Interviewer: The target is an antibiotic biosynthesis monooxygenase from an Acetobacteraceae bacterium: MKKIIRFAFSALFLATSTSALFVEAEAGPVAQREEQLTTVPTSKSLYAQITALPGHADEVAKLLSDLAKEIRAERGCVSFMVFRLADDPNVFHIDETYYDEAAFQAHIATEHGRKFNEAIKPLVKGGKSELFFVTPVTD

The starting design is a 92-residue minibinder: PISELELTLNMRNFFRFYRENIEEAERFVRELMDNPELSEAEDREAFEEFFRDFLARAAEKYGMTDVEENIDLYRDKFEYFFEVLQRRILQQ

Backbone model:
Amino acid sequence: MKKIIRFAFSALFLATSTSALFVEAEAGPVAQREEQLTTVPTSKSLYAQITALPGHADEVAKLLSDLAKEIRAERGCVSFMVFRLADDPNVFHIDETYYDEAAFQAHIATEHGRKFNEAIKPLVKGGKSELFFVTPVTD
Amino acid sequence: PISELELTLNMRNFFRFYRENIEEAERFVRELMDNPELSEAEDREAFEEFFRDFLARAAEKYGMTDVEENIDLYRDKFEYFFEVLQRRILQQ
């Protein structure tokens, strides 16, 4: 008989519910591969692009800098890197990697993500980031 | 003190080290799960000892500096690794 080891959640959880994890509805059909019998975790990698509207690039950069601290603190975040295009400083490139699909679903359900998405709507082309899911060509 | 970018690159390397040593990590998780006579406090002590050694080896391999300053962040990540492995073991 195997016991289950449980870890206390961070102080952040004590002040807020872990409701982001409860938004499993979006992960339901996609996450049905939980019974996949692989021994190596499959990370979730994506590239995001955000184009600031004229005059708003510095505000978008500030919002992204603040957001990155929140995302990097997510238990399931491996890395979150924000860049500006050298030839067009209105264009931001974001490289993101999450531990697995469940970690990514938890990430998209976060309050800090929701607040960021609301804040950038009037500041960026198309009112949202553009996402491209990727797999590595090299290791 | 390291920059935010350097910290995130260190987190990538910690995850890389975990993937490279996933069998060792899984054996540790199984050892705790299969040992019901250990108290919660003993489980936490064993976890902390393994975690700190695991992190130290990752830091040596990848040249990760200032890991003691961010030890709580690394611990939170390793707790997540542990939880994932535990769930996979329970599904066997």
């Amino acid at each position: 008989m195997k016991k289950i080891i449980r870890f206390a959640f961070s102080a952040l959880f004590l002040a807020t519910s872990t409701s982001a994890l409860f938004v499993e509805a979006e992960a339901g059909p996609v996450a049905q591969r939980e019974e996949q019998l692989t021994t190596v975790p499959t990370s979730k990698s994506l590239y995001a692009q955000i184009t600031a509207l004229p005059g708003h690039a510095d505000e978008v950069a500030k919002l992204l800098s603040d957001l990155a601290k929140e995302i990097r603190a997510e238990r399931g975040c491996v890395s979150f890197m924000v860049f500006r295009l050298a030839d067009d400083p209105n264009v931001f490139h974001i490289d993101e990697t999450y531990y697995d699909e469940a970690a990514f679903q938890a990430h998209i359900a976060t309050e800090h993500g929701r607040k960021f998405n609301e804040a950038i709507k009037p500041l960026v082309k198309g009112g949202k980031s553009e996402l491209f899911f990727v797999t590595p060509v090299t290791d | 003190p390291i920059s935010e970018l350097e910290l995130t690159l260190n987190m990538r390397n910690f995850f890389r080290f975990y993937r490279e040593n996933i069998e060792e990590a899984e054996r540790f998780v199984r050892e705790l799960m299969d040992n019901p006579e250990l108290s919660e406090a003993e489980d936490r002590e064993a976890f902390e000892e393994f975690f700190r050694d695991f992190l130290a080896r990752a830091a040596e391999k990848y040249g990760m500096t200032d890991v003691e300053e961010n030890i709580d962040l690394y611990r939170d990540k390793f707790e997540y690794f542990f939880e994932v492995l535990q769930r996979r073991i329970l599904q066997q």

Where do they meet?

Designer: Binder helix 1 runs from target R72 and the strand residues V78 to M81, past Y99, toward V40 and P41. Binder helix 3 meets target R75 and Y99, and all three helices touch the target's N-terminal stretch, K2 to F7. Every structure and outcome here is a prediction, with no measurement behind it.

Interviewer: What comes of P36G and L38F in the binder's loop, with F81E in helix 3?

Designer: Predicted affinity holds level, so the starting design stays. Binder position 36 loses a faint touch on target K3, and position 38 loses its backbone hydrogen bond there. Binder E81 still lies against target Y99 and adds a hydrogen bond to it.

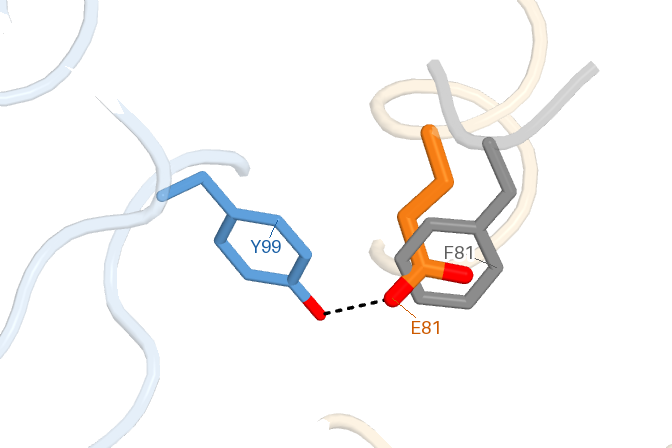
Binder swap F81E beside target Y99, with the old side chain gray, the new one orange and target residues blue. Dashes in these pictures mark polar contacts in a single prediction; the description keeps to bonds found in a majority of the models.

Interviewer: And F81M alone?

Designer: The calculation favors it, making this the best design so far. Methionine rests against target Y99 as phenylalanine did. Nearby, binder Y80 gains a hydrogen bond to the backbone of target A103, and binder F82 and E83 reach target A8. The flexible side chain may let its neighbors settle differently.

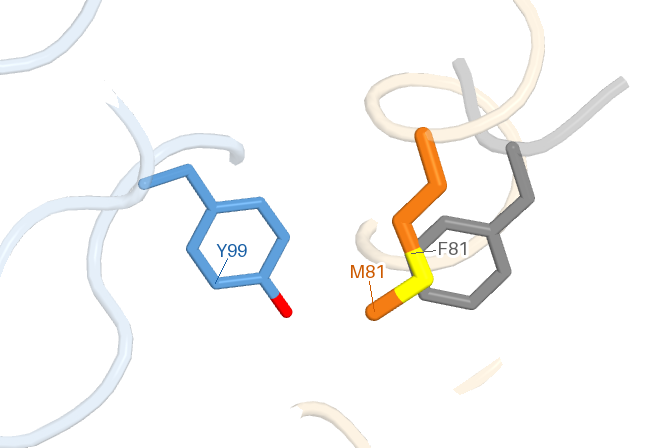
Binder swap F81M beside target Y99.

Interviewer: What about D43W, in helix 2?

Designer: It makes no appreciable difference and is set aside. A salt bridge to target K3 gives way to tryptophan contacts with target I5, R6 and F7, perhaps an even trade.

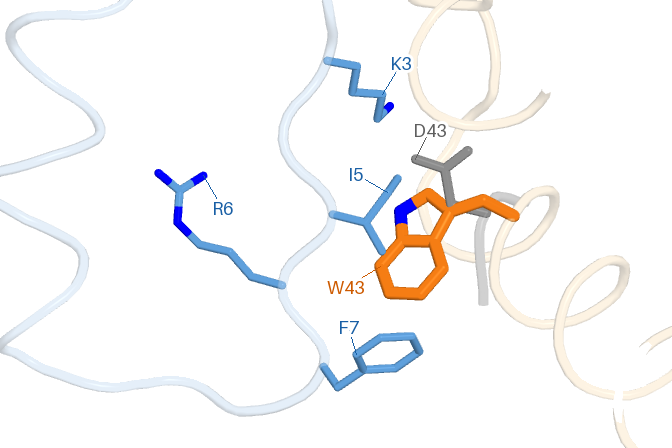
Binder swap D43W with target K3, I5, R6 and F7.

Interviewer: How does F82L fare, in helix 3?

Designer: Predicted affinity rises, and the swap is kept alongside F81M. Phenylalanine touched target I5 and A8, whereas the smaller leucine meets target F7. The binder shifts, bringing its R44 and F47 against target F9, so the benefit may come from the overall fit.

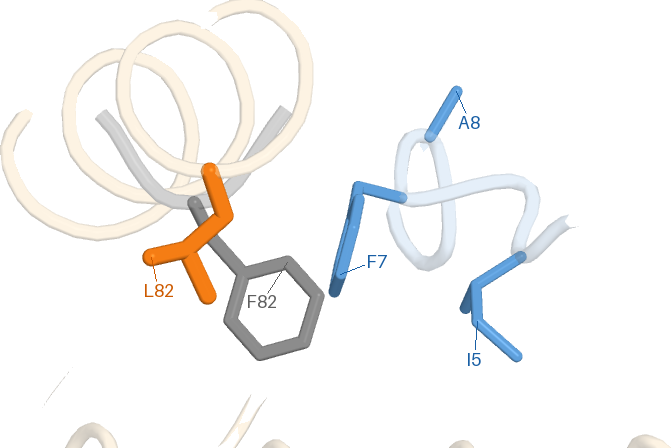
Binder swap F82L with target I5, F7 and A8.

Interviewer: What of T8Q and I22Y in helix 1, with the reversal M81F?

Designer: This variant is favored and becomes the best design so far. Binder Q8 keeps threonine's contacts with target R72, M81 and the F80 backbone, and adds S79. Where isoleucine touched only target V40, binder Y22 spreads across T38 to P41 and hydrogen-bonds to T38 and the T39 backbone. A ring bearing a hydroxyl plausibly suits that partly polar loop. Binder F81 stays against target Y99. The pose also moves, and no single swap can take the credit.

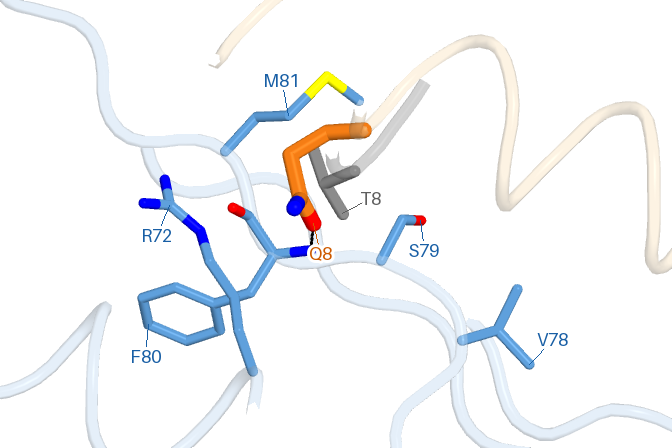
Binder swap T8Q with target R72 and V78 to M81.

Interviewer: What does Q86F do in helix 3?

Designer: The prediction hardly moves, so glutamine stays. Phenylalanine keeps the contacts with target I4 and I5 but loses F7, and its side chain cannot hydrogen-bond to the I5 backbone. The binder repositions, though the contacts don't show why these losses are tolerated.

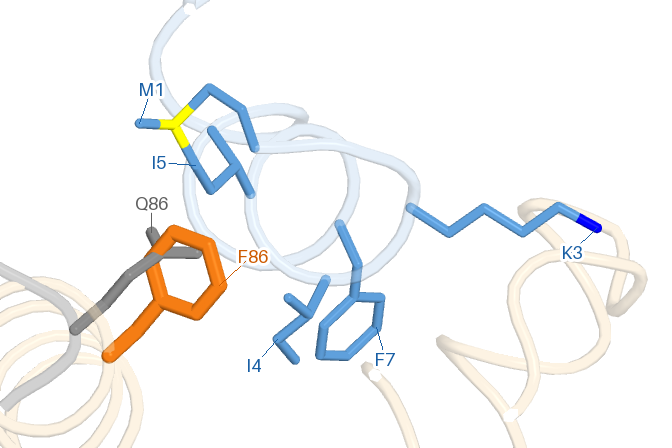
Binder swap Q86F near target I4, I5 and F7.

Interviewer: And Y18D, R19A and R30S together, in helix 1?

Designer: Predicted affinity falls, and the variant is dropped. Binder D18 still hydrogen-bonds to target Y99 but has no ring to lay against it. Binder A19 loses the bond to the target's P41 backbone and only grazes V40. Binder S30 gives up a salt bridge to target E35 and contacts with Q36 and L37. The shorter side chains probably lack the reach, but their separate costs are unknown.

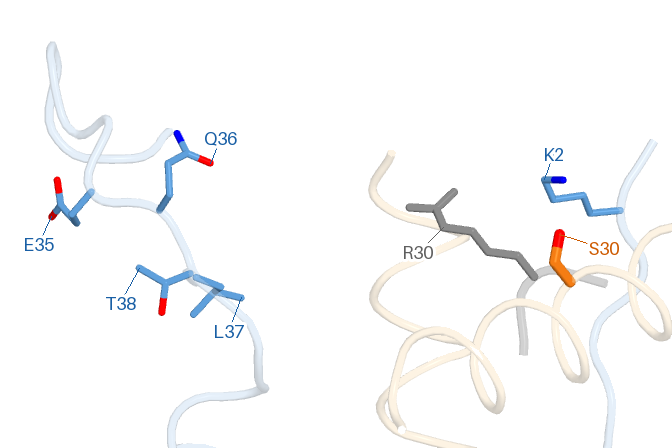
Binder swap R30S with target K2 and E35 to T38.

Interviewer: What happens with E23K, in the same helix?

Designer: The calculation has no preference, and glutamate remains. Either side chain leans on target L37, which suggests that charge matters little here.

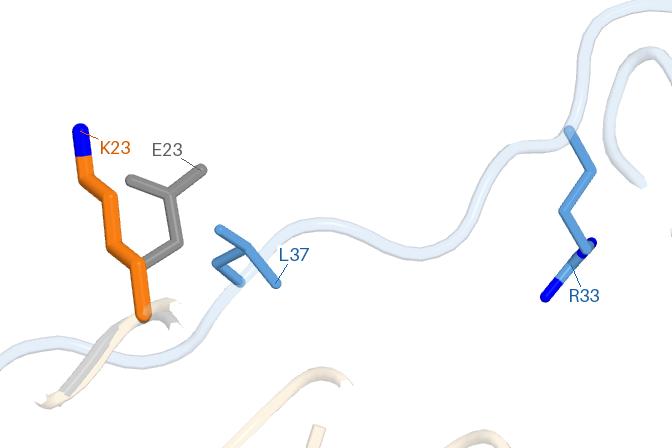
Binder swap E23K with target R33 and L37.

Interviewer: How about F47W, in helix 2?

Designer: It comes out about even and is not kept. The larger ring touches target F9 as well as F7, so added contact need not raise predicted affinity.

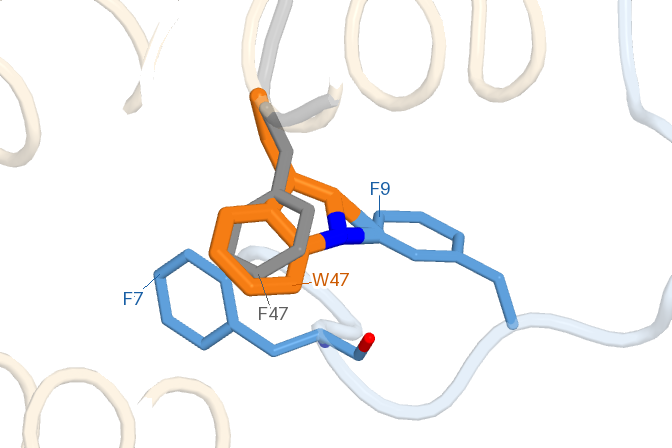
Binder swap F47W near target F7 and F9, with the old binder laid onto the new pose.

Interviewer: And R44K, a turn away?

Designer: Predicted affinity is essentially unchanged, so arginine stays. Both long, positively charged side chains lie against target F9.

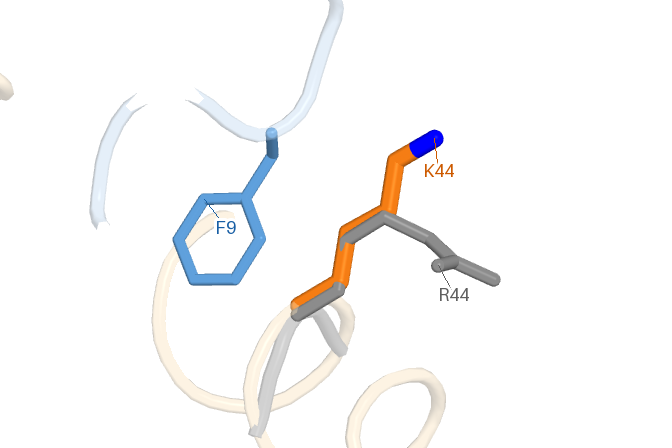
Binder swap R44K beside target F9.

Interviewer: Suppose R44K comes with E4A in helix 1 and Y80G in helix 3?

Designer: That combination is disfavored and discarded. Binder A4 loses the salt bridge to target R72. Binder Y80 covered target R75, G76 and Y99, which glycine cannot do, and glycine also tends to loosen helices. Binder Y18 loses its hold on target Y99 too. Since R44K alone is neutral, the cost probably comes from one or both of the other swaps.

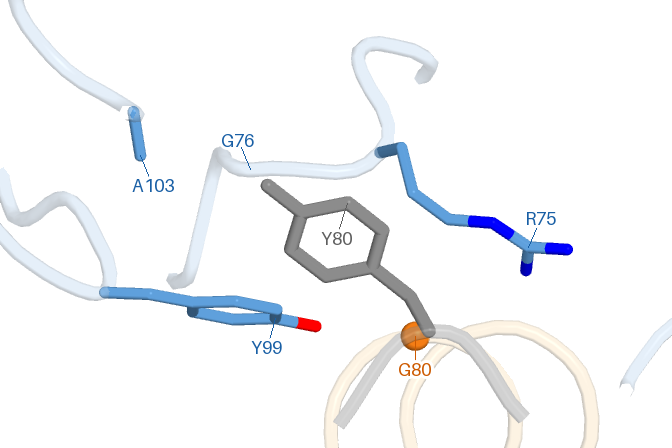
Binder swap Y80G with target R75, G76, Y99 and A103.

Interviewer: What does the reversal L82F give?

Designer: A tie in the calculation, so leucine is retained. Phenylalanine now touches target I5 as well as the F7 that leucine meets. Leucine's earlier advantage therefore seems to depend on the surrounding design, which has since changed.

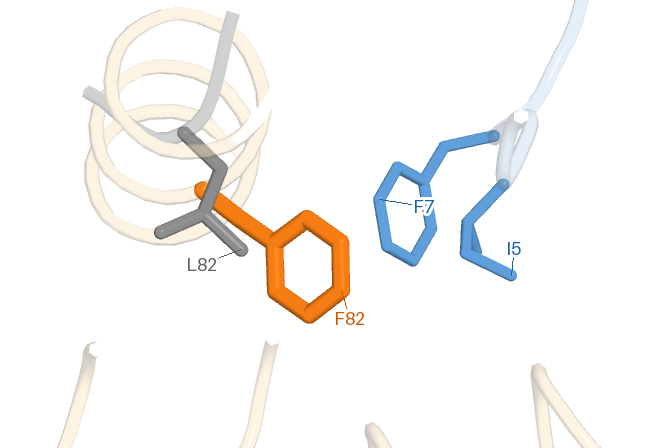
Binder swap L82F with target I5 and F7.

Interviewer: What about D43N and R44K, plus D76N in helix 3?

Designer: Predicted affinity stays about where it was, and none is carried forward. Binder N43 loses the salt bridge to target K3, while binder K44 still meets target F9. Binder position 76, which only brushed target R75, now hydrogen-bonds to target S10, possibly offsetting the loss.

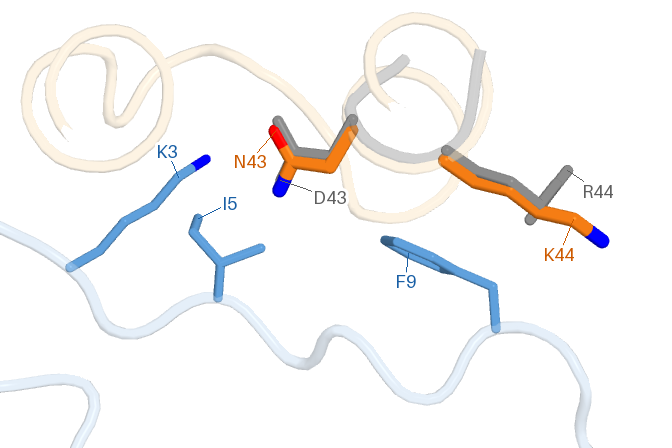
Binder swaps D43N and R44K with target K3, I5 and F9.

Interviewer: And D43Y by itself?

Designer: It is neither favored nor disfavored, and aspartate stays. In a shifted pose, tyrosine sits against target K3 and I5 in place of the salt bridge. Taken with the tryptophan and asparagine variants, this suggests the bridge is replaceable.

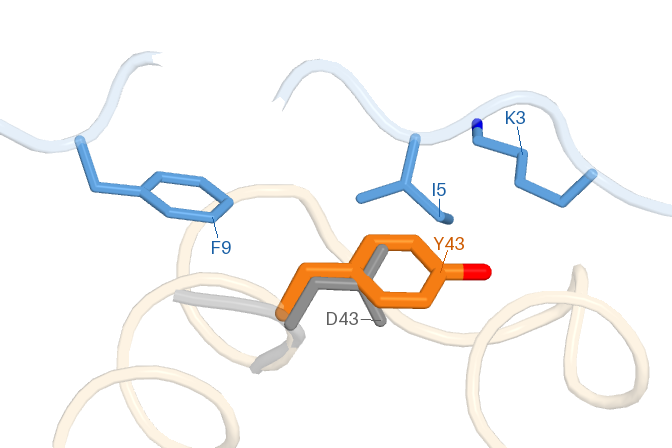
Binder swap D43Y near target K3, I5 and F9, with the old binder laid onto the new pose.

Interviewer: How does E4D do, in helix 1?

Designer: The calculation sees little difference, so glutamate remains. The shorter aspartate scarcely reaches target R72 and forms no salt bridge. That hints that Y80G was the costlier swap in the variant containing E4A, although aspartate, unlike alanine, preserves the charge.

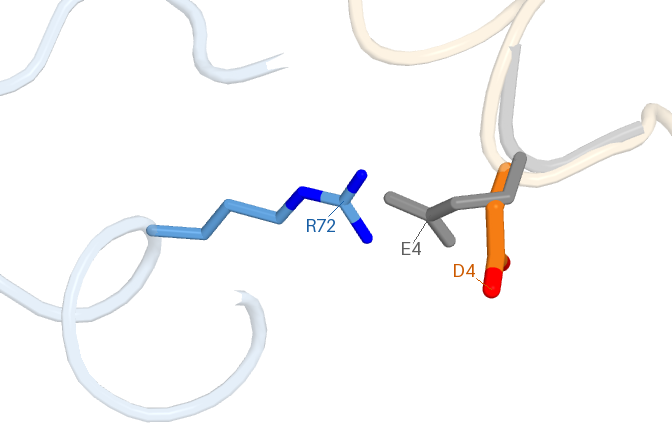
Binder swap E4D beside target R72.

Interviewer: And E26D, farther along that helix?

Designer: Predicted affinity is steady, and the swap is not adopted. Aspartate lies less snugly against target T38 but keeps the hydrogen bonds to its side chain and backbone, plus the contact with target L37, which may be enough.

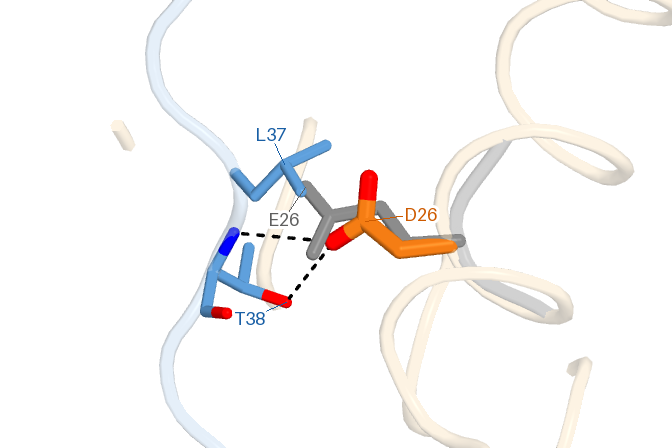
Binder swap E26D with target L37 and T38.

Interviewer: What follows from L5D, near the binder's N terminus?

Designer: No clear change in the prediction, so leucine stays. Leucine nestles against target M81 and F83, while aspartate only skims them. Losing a hydrophobic contact might be expected to hurt, and the contacts don't explain why it doesn't.

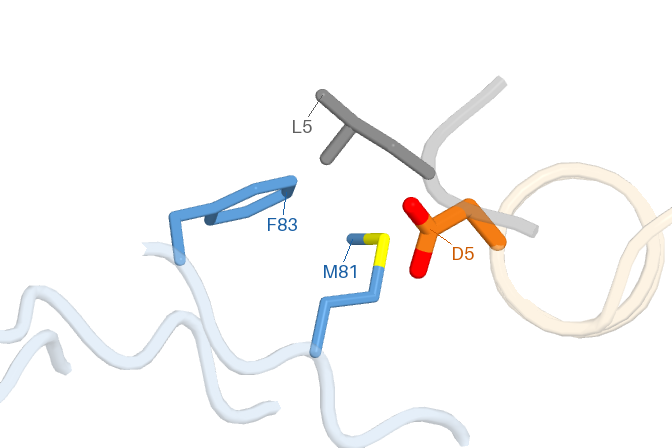
Binder swap L5D with target M81 and F83.

Interviewer: What about L82V, I89V and L90F, in helix 3?

Designer: The variant is level with the best design so far, which stands. Binder position 82 moves from target F7 to A8, and position 89 trades a faint touch on target T38 for contact with K2. Binder F90 keeps target I4 and adds F13. Elsewhere, binder K77 and R88 lose hydrogen bonds, so gains and losses may cancel.

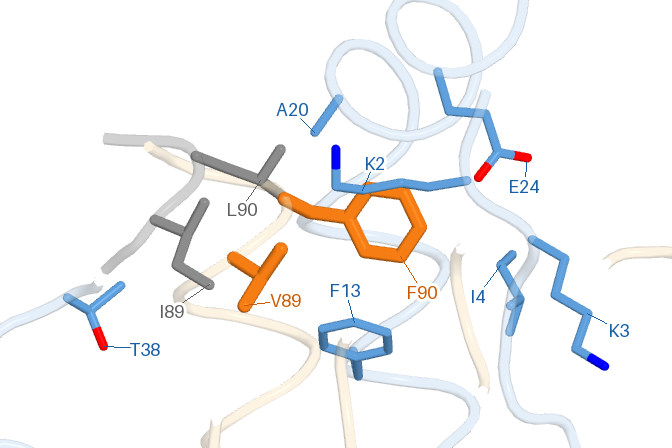
Binder swaps L90F and I89V near target K2, I4, F13 and T38.

Interviewer: Which design is best overall?

Designer: The one carrying T8Q, I22Y and F82L, with position 81 back at phenylalanine. The calculation favors it over the start by a wide margin, and its interface is predicted with confidence: PISELELQLNMRNFFRFYRENYEEAERFVRELMDNPELSEAEDREAFEEFFRDFLARAAEKYGMTDVEENIDLYRDKFEYFLEVLQRRILQQ

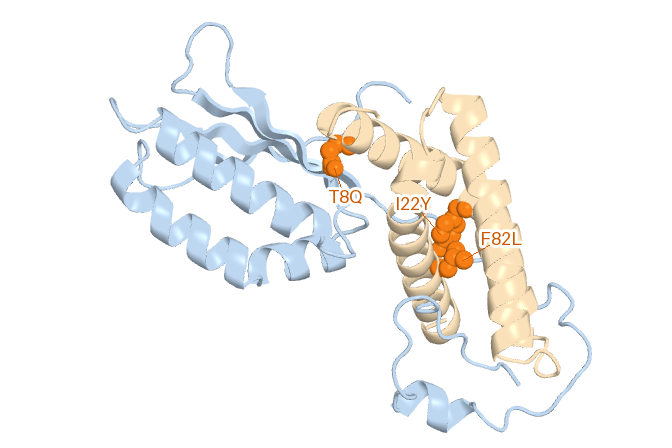
The whole final complex, with the target pale blue, the binder pale orange and side chains that differ from the start as orange spheres.

Interviewer: So what does this target want from a binder?

Designer: The predictions favor a helix 1 that combines reach with hydrogen bonding: Q8 at the target strand around F80, and R19, Y22 and R30 along the target loop from E35 to P41. They also favor aromatic rings at binder positions 18 and 80, against target Y99. The evidence for all of these comes from grouped swaps.

The target's I5, F7 and F9 sit against largely hydrophobic binder surface, including positions 47 and 82. Leucine is favored at 82 in one setting and matched by phenylalanine in another, while extra bulk at 43, 47 or 86 brings no predicted gain. Binder positions 4, 5, 23, 26 and 44 tolerate the single swaps tried. What the predictions argue against is shortening binder Y18, R19 and R30 together, or stripping back Y80 along with E4.